The starting design is a helical minibinder of 67 residues, and modelling finds no reliable way to seat it on its target, the delta subunit of the mitochondrial ATP synthase F(1) complex from Acanthomorphata. All structures and binding effects described here are computed, and none is measured.

The target sequence is: MMAARFLRRSAPMLRQARSYAEAVSGGPQMSFTFASPTQVFFQGASVKQVDVPTLTGAFGILPAHVPTLQVLRPGVVTVYSDEGVGAKYFVSSGSVTVNADSSVQLLAEEAVPLDQLDISVAKANLEKAQSEMAAAVDEMAKAAVQISIDANEAIVKALE

The starting binder is: SKLSPFEVHKRIVDLFTELKESKKYKPLSKEEIEAAMDFIEENYEILKELYSEKFVERIYNLFKELQ

This is the structural model for those sequences.
């Protein structure tokens, strides 16, 4: 009785273990939440990977990632939900938390889908900000203009 | 008691998603709004390490305007 029942369970588990290799593209997932003041882009969504722009560079967050809390730099967040092309968002700043349970939370101060941005507009804004830096007379004005330069450079790089 | 930066970040993200959803399904109660504002006030220093001061004030004012 117990031996037959145990063998039957083992056989289905062995087949499912082998079939997991066939479903590698649908492998381990994370619970991802991504919001800004104007929009919730993801709420508890099952995703495979999230790429984020941080102070130490861009890095990918995978289900086995160690817990971390990071402040974001201006750049692109890429969200891979399935085997397709990742959804891309420009963020100006924000923070991301990766928890031990593979949940990830990202709140951006400003965020917009990348396909809504125009590279020509971003290049024009970059040139304007660089001109404003040359004319800036105090450190607060220079700091504000530098933020604009960094944001528009990141947009141009992301759209090229 | 003092929350860790991890707990503070998770809670602020949850509050933001709750705020956006409340406009669609169920308004936040007076008690929920007051709790959100108290949370932001109590954890202001941690929030300023994660976000700009202007952004923290923006979040706080979003809840204040619902009162």
């Amino acid at each position: 009785m117990m031996a037959a029942r145990f063998l039957r369970r083992s056989a289905p588990m062995l087949r499912q273990a082998r079939s997991y290799a066939e479903a590698v593209s649908g492998g381990p997932q994370m619970s991802f939440t991504f919001a800004s003041p104007t929009q919730v882009f993801f709420q508890g969504a099952s995703v495979k990977q999230v790429d984020v722009p941080t102070l130490t560079g861009a890095f990918g967050i995978l289900p086995a990632h160690v817990p971390t809390l990071q402040v974001l730099r201006p750049g692109v967040v890429t969200v891979y939900s399935d085997e397709g092309v990742g959804a891309k968002y420009f963020v100006s700043s924000g923070s991301v938390t990766v928890n031990a349970d593979s949940s990830v939370q990202l709140l951006a101060e400003e965020a917009v889908p990348l396909d809504q941005l125009d590279i020509s507009v971003a290049k024009a804004n970059l040139e304007k900000a660089q001109s404003e830096m040359a004319a800036a007379v105090d450190e607060m004005a220079k700091a504000a203009v530098q933020i604009s330069i960094d944001a528009n450079e990141a947009i141009v790089k992301a759209l090229e | 008691s003092k929350l860790s930066p991890f707990e503070v970040h998770k809670r602020i993200v949850d509050l933001f998603t709750e705020l956006k959803e409340s406009k669609k399904y169920k308004p936040l109660s007076k008690e929920e709004i007051e709790a959100a504002m108290d949370f932001i006030e109590e954890n202001y220093e941690i929030l300023k390490e994660l976000y700009s001061e202007k952004f923290v004030e923006r979040i706080y004012n979003l809840f204040k305007e619902l009162q």

Each candidate carries one edit to the binder and is judged against the current lead, the best design so far, which at the outset is the starting design.

The F55E variant looks, in prediction, like a worse binder than the current lead. The edit trades an aromatic ring on helix 3 for a negatively charged carboxylate. Neither version has a dependable placement on the target, so no contacts can account for the difference, and F55 stays.

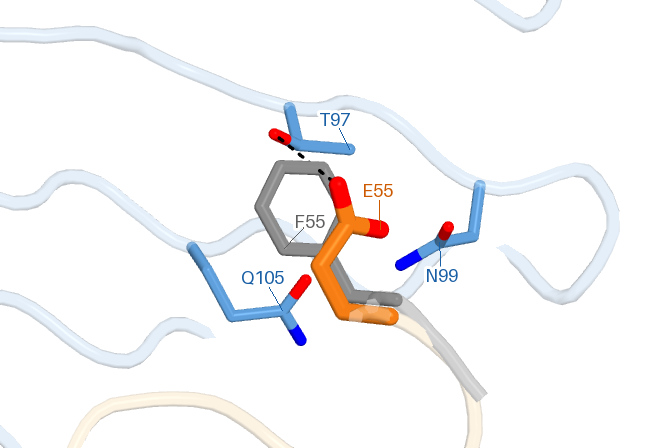
F55E near target T97, N99 and Q105, with the two binders superposed, the old side chain gray, the new one orange and target residues blue. Throughout, dashed lines are the polar contacts of just the one model drawn; the text follows the consensus of the predictions, so the two can differ.

With T17W, the binder is predicted to grip the target less well. A small polar side chain on helix 1 gives way to a bulky indole, and the position of the binder remains uncertain. The loss has no visible structural explanation, and the starting design remains the lead.

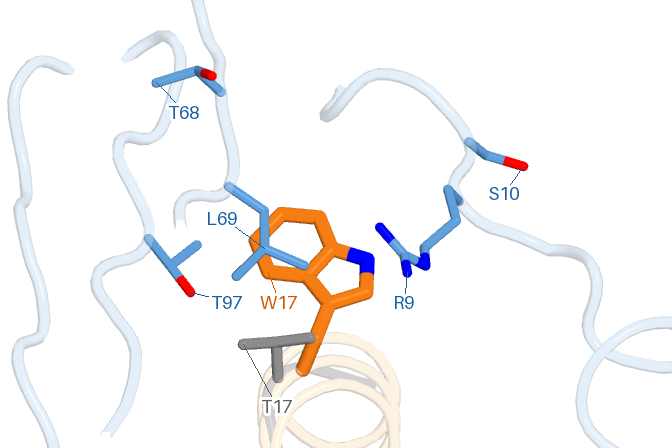
T17W, with the two binders superposed, beside target R9, S10, T68, L69 and T97.

Relative to the current lead, K20V makes the design a far better binder by computation. The complex now takes on a defined arrangement, in which V20 on helix 1 rests against target T38, Q39 and V40, where a loop runs into a strand. A plausible reading is that a compact nonpolar side chain fits closely against this surface, whereas a long, charged lysine would be costly to bury. K20V is carried forward.

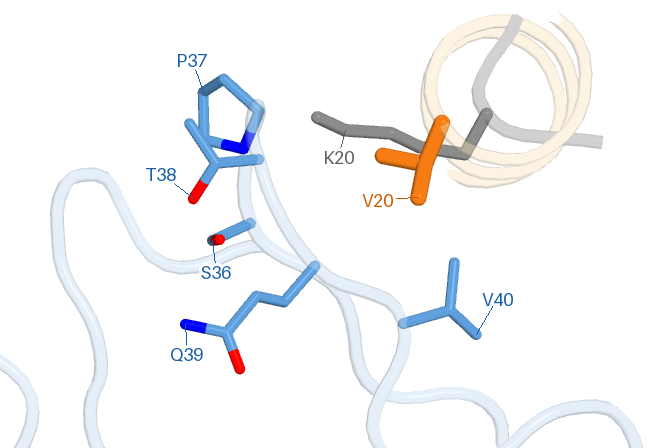
K20V with the target stretch S36, P37, T38, Q39 and V40.

The F6H variant looks like a weaker binder than the current lead in the model. On helix 1, F6 lies against target P67, T68, L69 and T97. Histidine keeps these neighbours and adds hydrogen bonds to the backbone of target T68 and V98. Elsewhere, binder H9 meets target L69 and binder R58 meets target P37. The additions apparently fail to repay the loss of the more hydrophobic ring, perhaps because a polar group must give up bonds to water before making them to a protein.

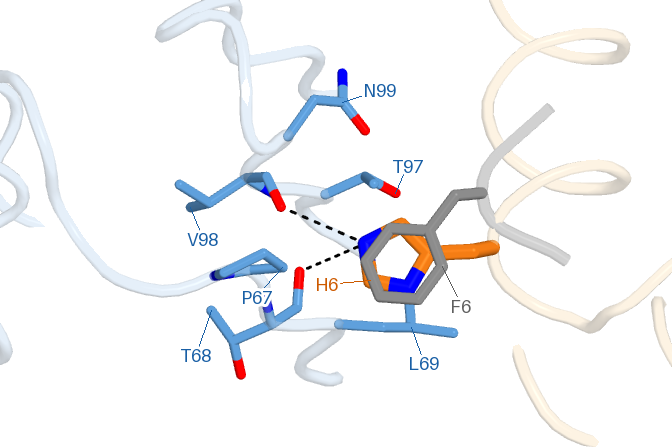
F6H among target P67, T68, L69, T97, V98 and N99.

With F55R, the computed grip on the target is far worse. In the lead, F55 sits against target P37, L107 and E109, and with arginine the binder no longer has a trustworthy placement. A positive charge might seem a natural partner for target E109, but the result suggests that covering the nonpolar proline and leucine matters more.

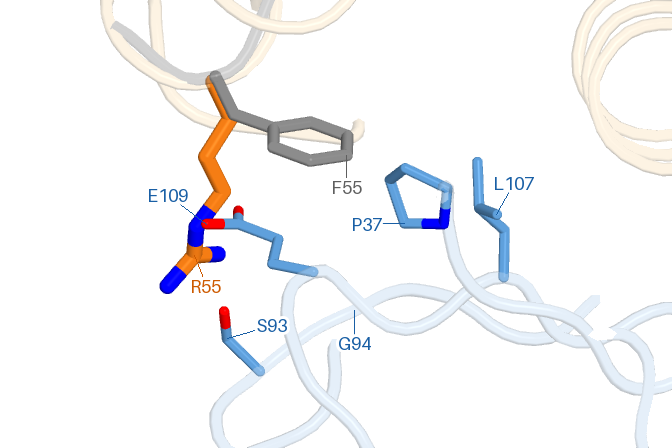
F55R, with the two binders superposed, near target P37, S93, G94, L107 and E109.

Compared with the current lead, K23F gives a much poorer predicted binder. K23 on helix 1 only grazes target P37, yet phenylalanine here leaves the whole complex ill defined. So light a contact does not explain so large a loss, although a position at the rim of the interface may be better served by a flexible, well-solvated side chain.

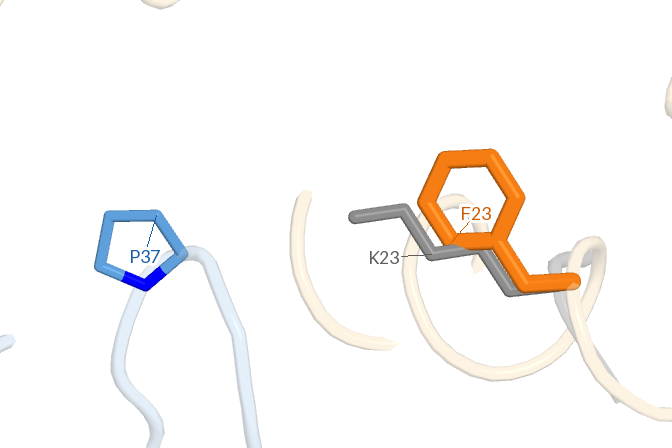
K23F beside target P37.

The F55D variant is modelled as a far worse binder than the current lead. The ring that lies against target P37, L107 and E109 is replaced by a short carboxylate, and no clear binding arrangement survives. Since opposite charges both fare badly at this position, the likely common cause is the loss of hydrophobic bulk.

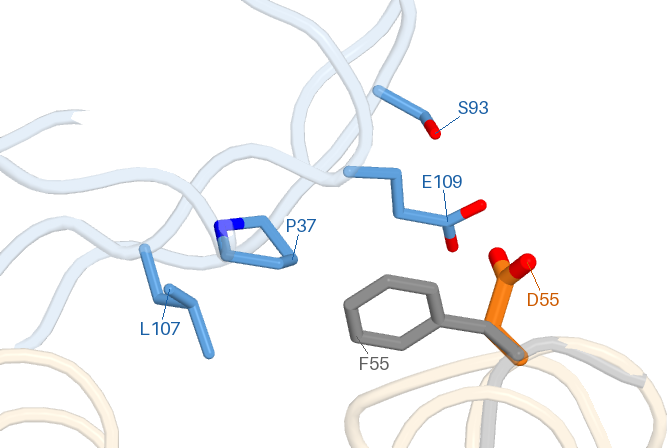
F55D, with the two binders superposed, near target P37, S93, L107 and E109.

With P5W, the binder is expected to hold the target far less well. P5 just brushes target L69, and tryptophan, despite its much larger surface, leaves the binder without a settled position. Proline often suits the first turn of a helix, so its value may lie in shaping the start of helix 1, immediately before binder F6.

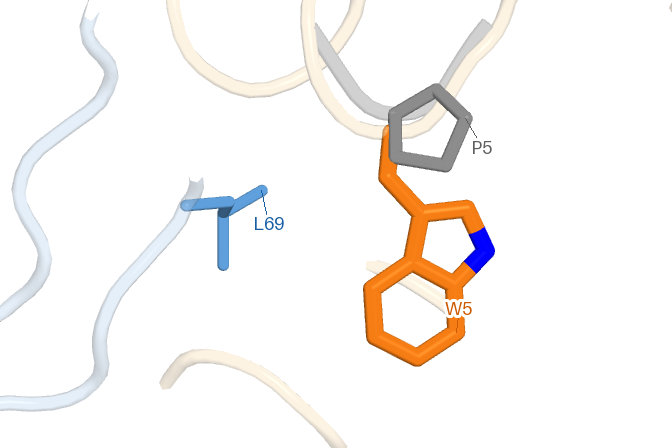
P5W beside target L69.

Relative to the current lead, P5Y makes for a poorer binder in prediction. Tyrosine has only the glancing contact with target L69 that proline already makes. The penalty is milder than with tryptophan, but both results fit the idea that an aromatic ring gains little here while giving up the backbone restraint of proline.

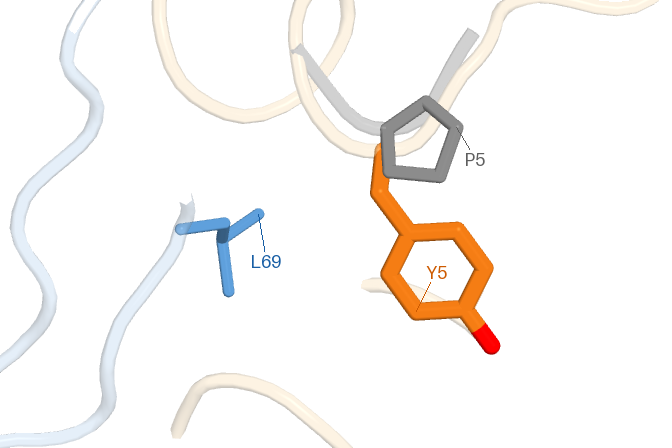
P5Y beside target L69.

The K23Y variant looks like a worse binder than the current lead, as computed. The faint contact of lysine with target P37 goes, and tyrosine finds no lasting partner on the target. As with phenylalanine, though at a smaller cost, the edit seems to exchange a soluble side chain for a ring that the interface cannot use.

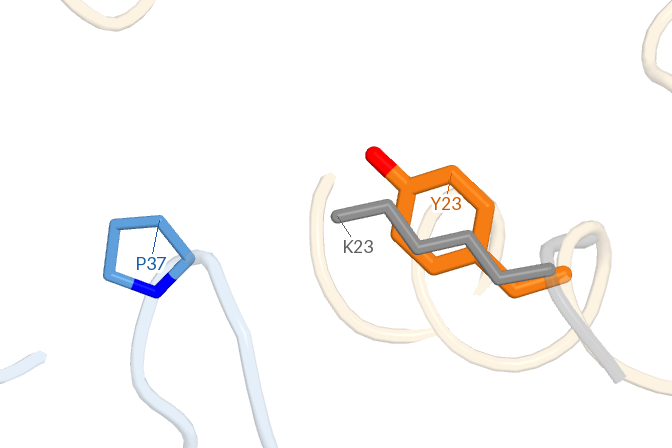
K23Y next to target P37.

With E49Q, the predicted grip is about the same. Glutamate and glutamine at this helix 2 position both make only marginal contact with target V71, which suggests that the charge matters little to recognition. The edit is not kept, and the lead still differs from the start by K20V alone.

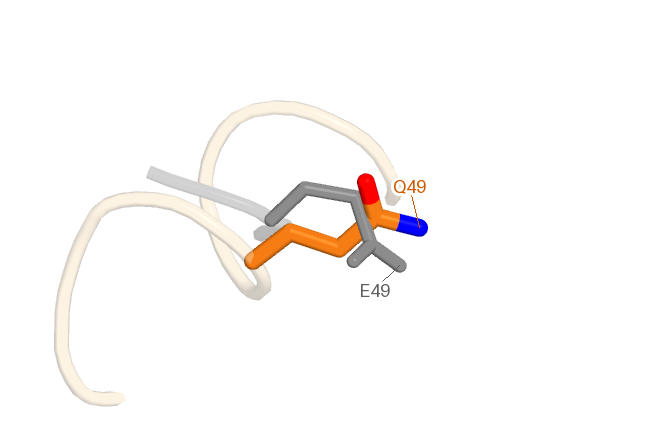
E49Q, with no target residue near enough to be drawn.

Against the current lead, V13I makes the design a far poorer binder in the model. V13 on helix 1 nestles against target T33, Q105 and L107, all in strands, while the isoleucine candidate cannot be placed with confidence. Both side chains are hydrophobic and branched, and they differ by a single methylene group. The likely inference is that the fit against these strands leaves no room for it.

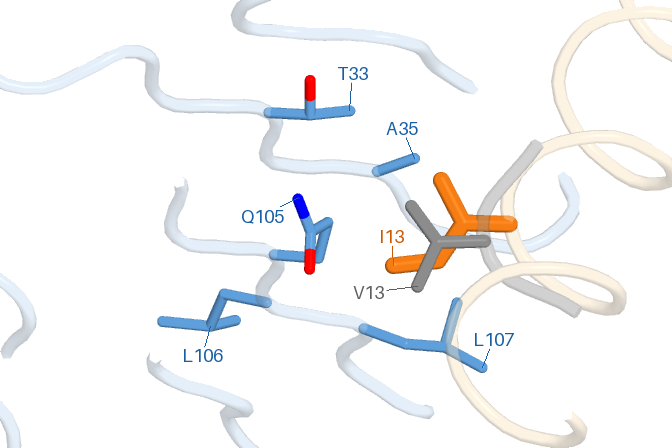
V13I among target T33, A35, Q105, L106 and L107.

The F55E variant, this time made in the design carrying V20, looks like a far worse binder than the current lead in prediction. There is now a defined interface to lose: F55 covers target P37, L107 and E109, and with glutamate the placement becomes unreliable. Repulsion from target E109 may contribute, but removal of the nonpolar ring is the explanation that fits arginine, aspartate and glutamate alike.

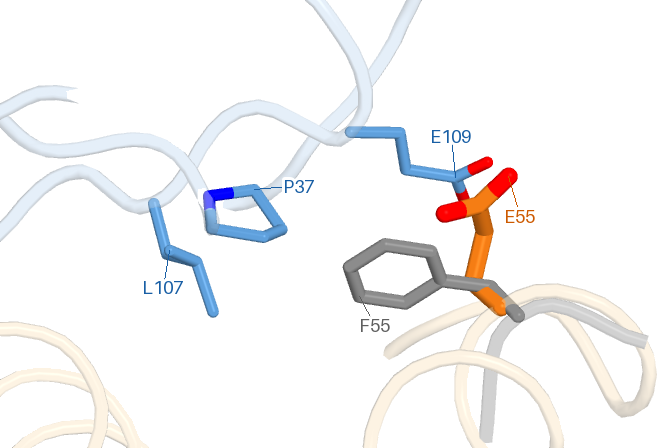
F55E, with the two binders superposed, near target P37, L107 and E109.

With V56L, the binder is predicted to grip the target far better. Neither valine nor leucine at this helix 3 position keeps up any contact with the target, so direct contacts do not explain the gain. Elsewhere, binder H9 comes to rest on target L69. Leucine favors helices more than valine does, and it may steady helix 3 or improve packing within the binder next to F55. V56L joins K20V in the lead.

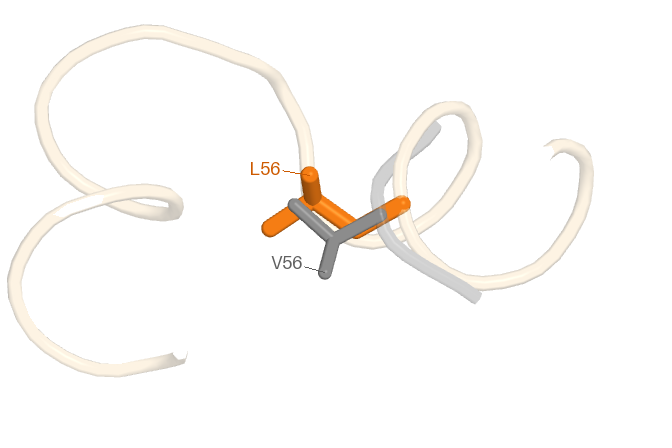
V56L, with no target residue close enough to be shown.

Relative to the current lead, F6K yields a poorer computed binder. Lysine still lies along target T68, L69 and T97, but it lacks the contact that phenylalanine makes with target P67. Histidine retains that contact and also falls short, so the broader inference is that this patch prefers a nonpolar ring to a polar or charged side chain.

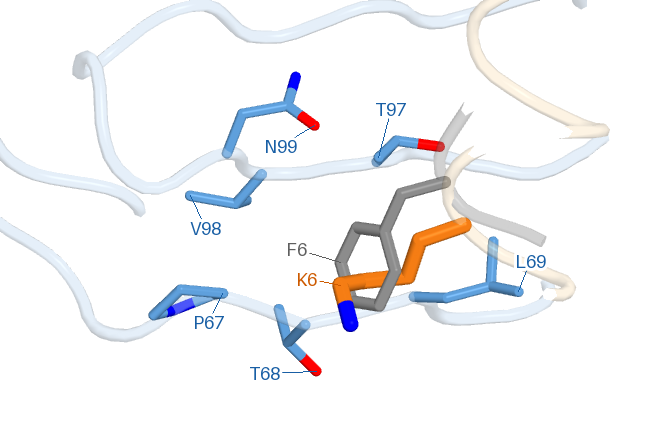
F6K among target P67, T68, L69, T97, V98 and N99.

The E21K variant looks like neither a better nor a worse binder than the current lead in the model. Either side chain at this helix 1 position forms a hydrogen bond to target Q43, whose neutral amide can both donate and accept, which may be why reversing the charge is tolerated. Binder T17 gains a contact with target Q43, while binder H9 loses its contact with target L69. The lead retains E21.

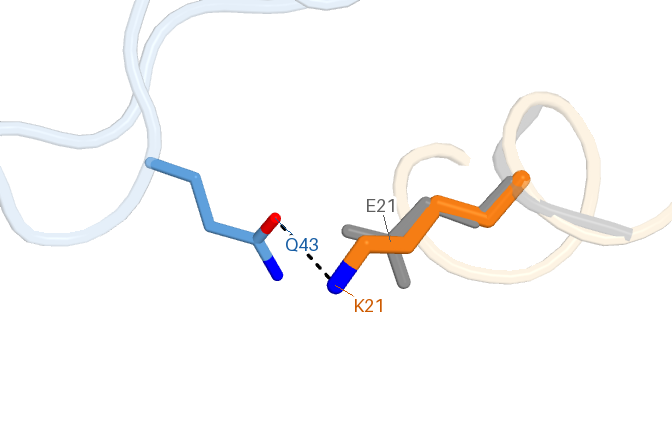
E21K beside target Q43.

With I12L, the binder is expected to grip the target better. Both isomers lean from helix 1 onto target L107, and the contact of binder H9 with target L69 is lost, so the gain does not come from a new partner. Leucine branches farther from the backbone, which may suit the helix or meet the target leucine at a better angle. I12L is kept.

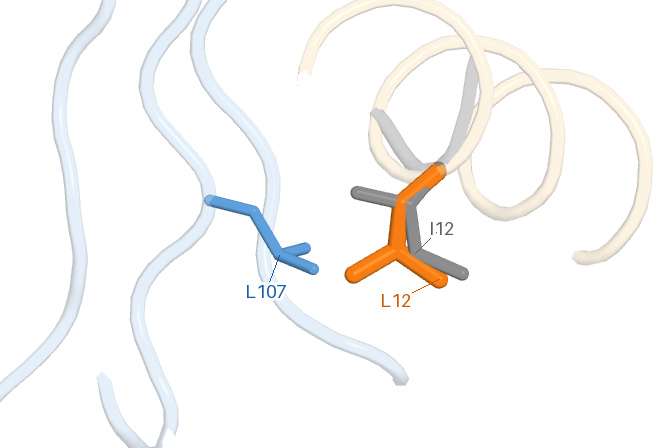
I12L beside target L107.

The best design overall combines K20V, V56L and I12L. It is predicted to bind far better than the start, and its interface is modelled with confidence.

Its sequence is: SKLSPFEVHKRLVDLFTELVESKKYKPLSKEEIEAAMDFIEENYEILKELYSEKFLERIYNLFKELQ

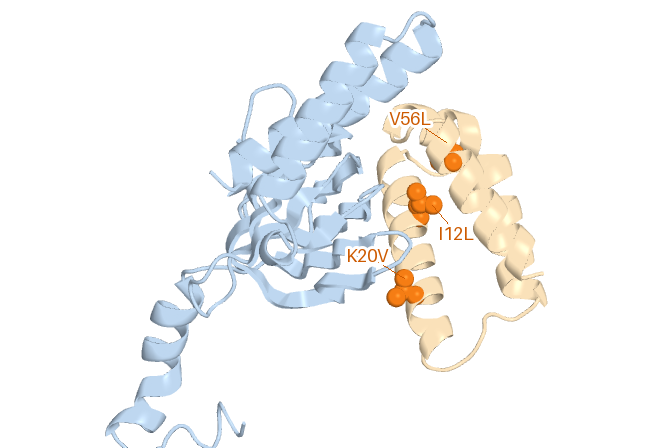
The whole final complex, with the target pale blue, the binder pale orange and the side chains changed by I12L, K20V and V56L as orange spheres.

For this target, the predictions favor nonpolar side chains of well-matched size laid across its strands and adjoining loops. Helix 1 supplies much of that surface: an aromatic F6 on target P67, T68, L69 and T97, a leucine at position 12 on target L107, a small V13 against target T33, Q105 and L107, and a compact V20 on target T38, Q39 and V40. Target L107 is the hub, also covered by binder F16, Y51 and F55, the last of which appears to need its hydrophobic ring. Away from direct contact, leucine is preferred to valine at binder position 56.

Hydrogen bonds accompany this packing in the final model, although no candidate edits the residues concerned. Binder H9 bonds to target T97 and the backbone of S95, and binder Y51 to the backbone of target S95 and L107. The backbone of binder L50 also bonds to target S95, while binder S52 and R58 engage target E109.

The predictions argue against charge at binder position 55, lysine at 20, polar replacements for F6, extra bulk at 13, and aromatic rings at the peripheral positions 5 and 23. They are indifferent to the charge changes tried at 21 and 49. On the whole they favor a close hydrophobic fit, and an added hydrogen bond or a larger side chain is no assurance of tighter predicted binding.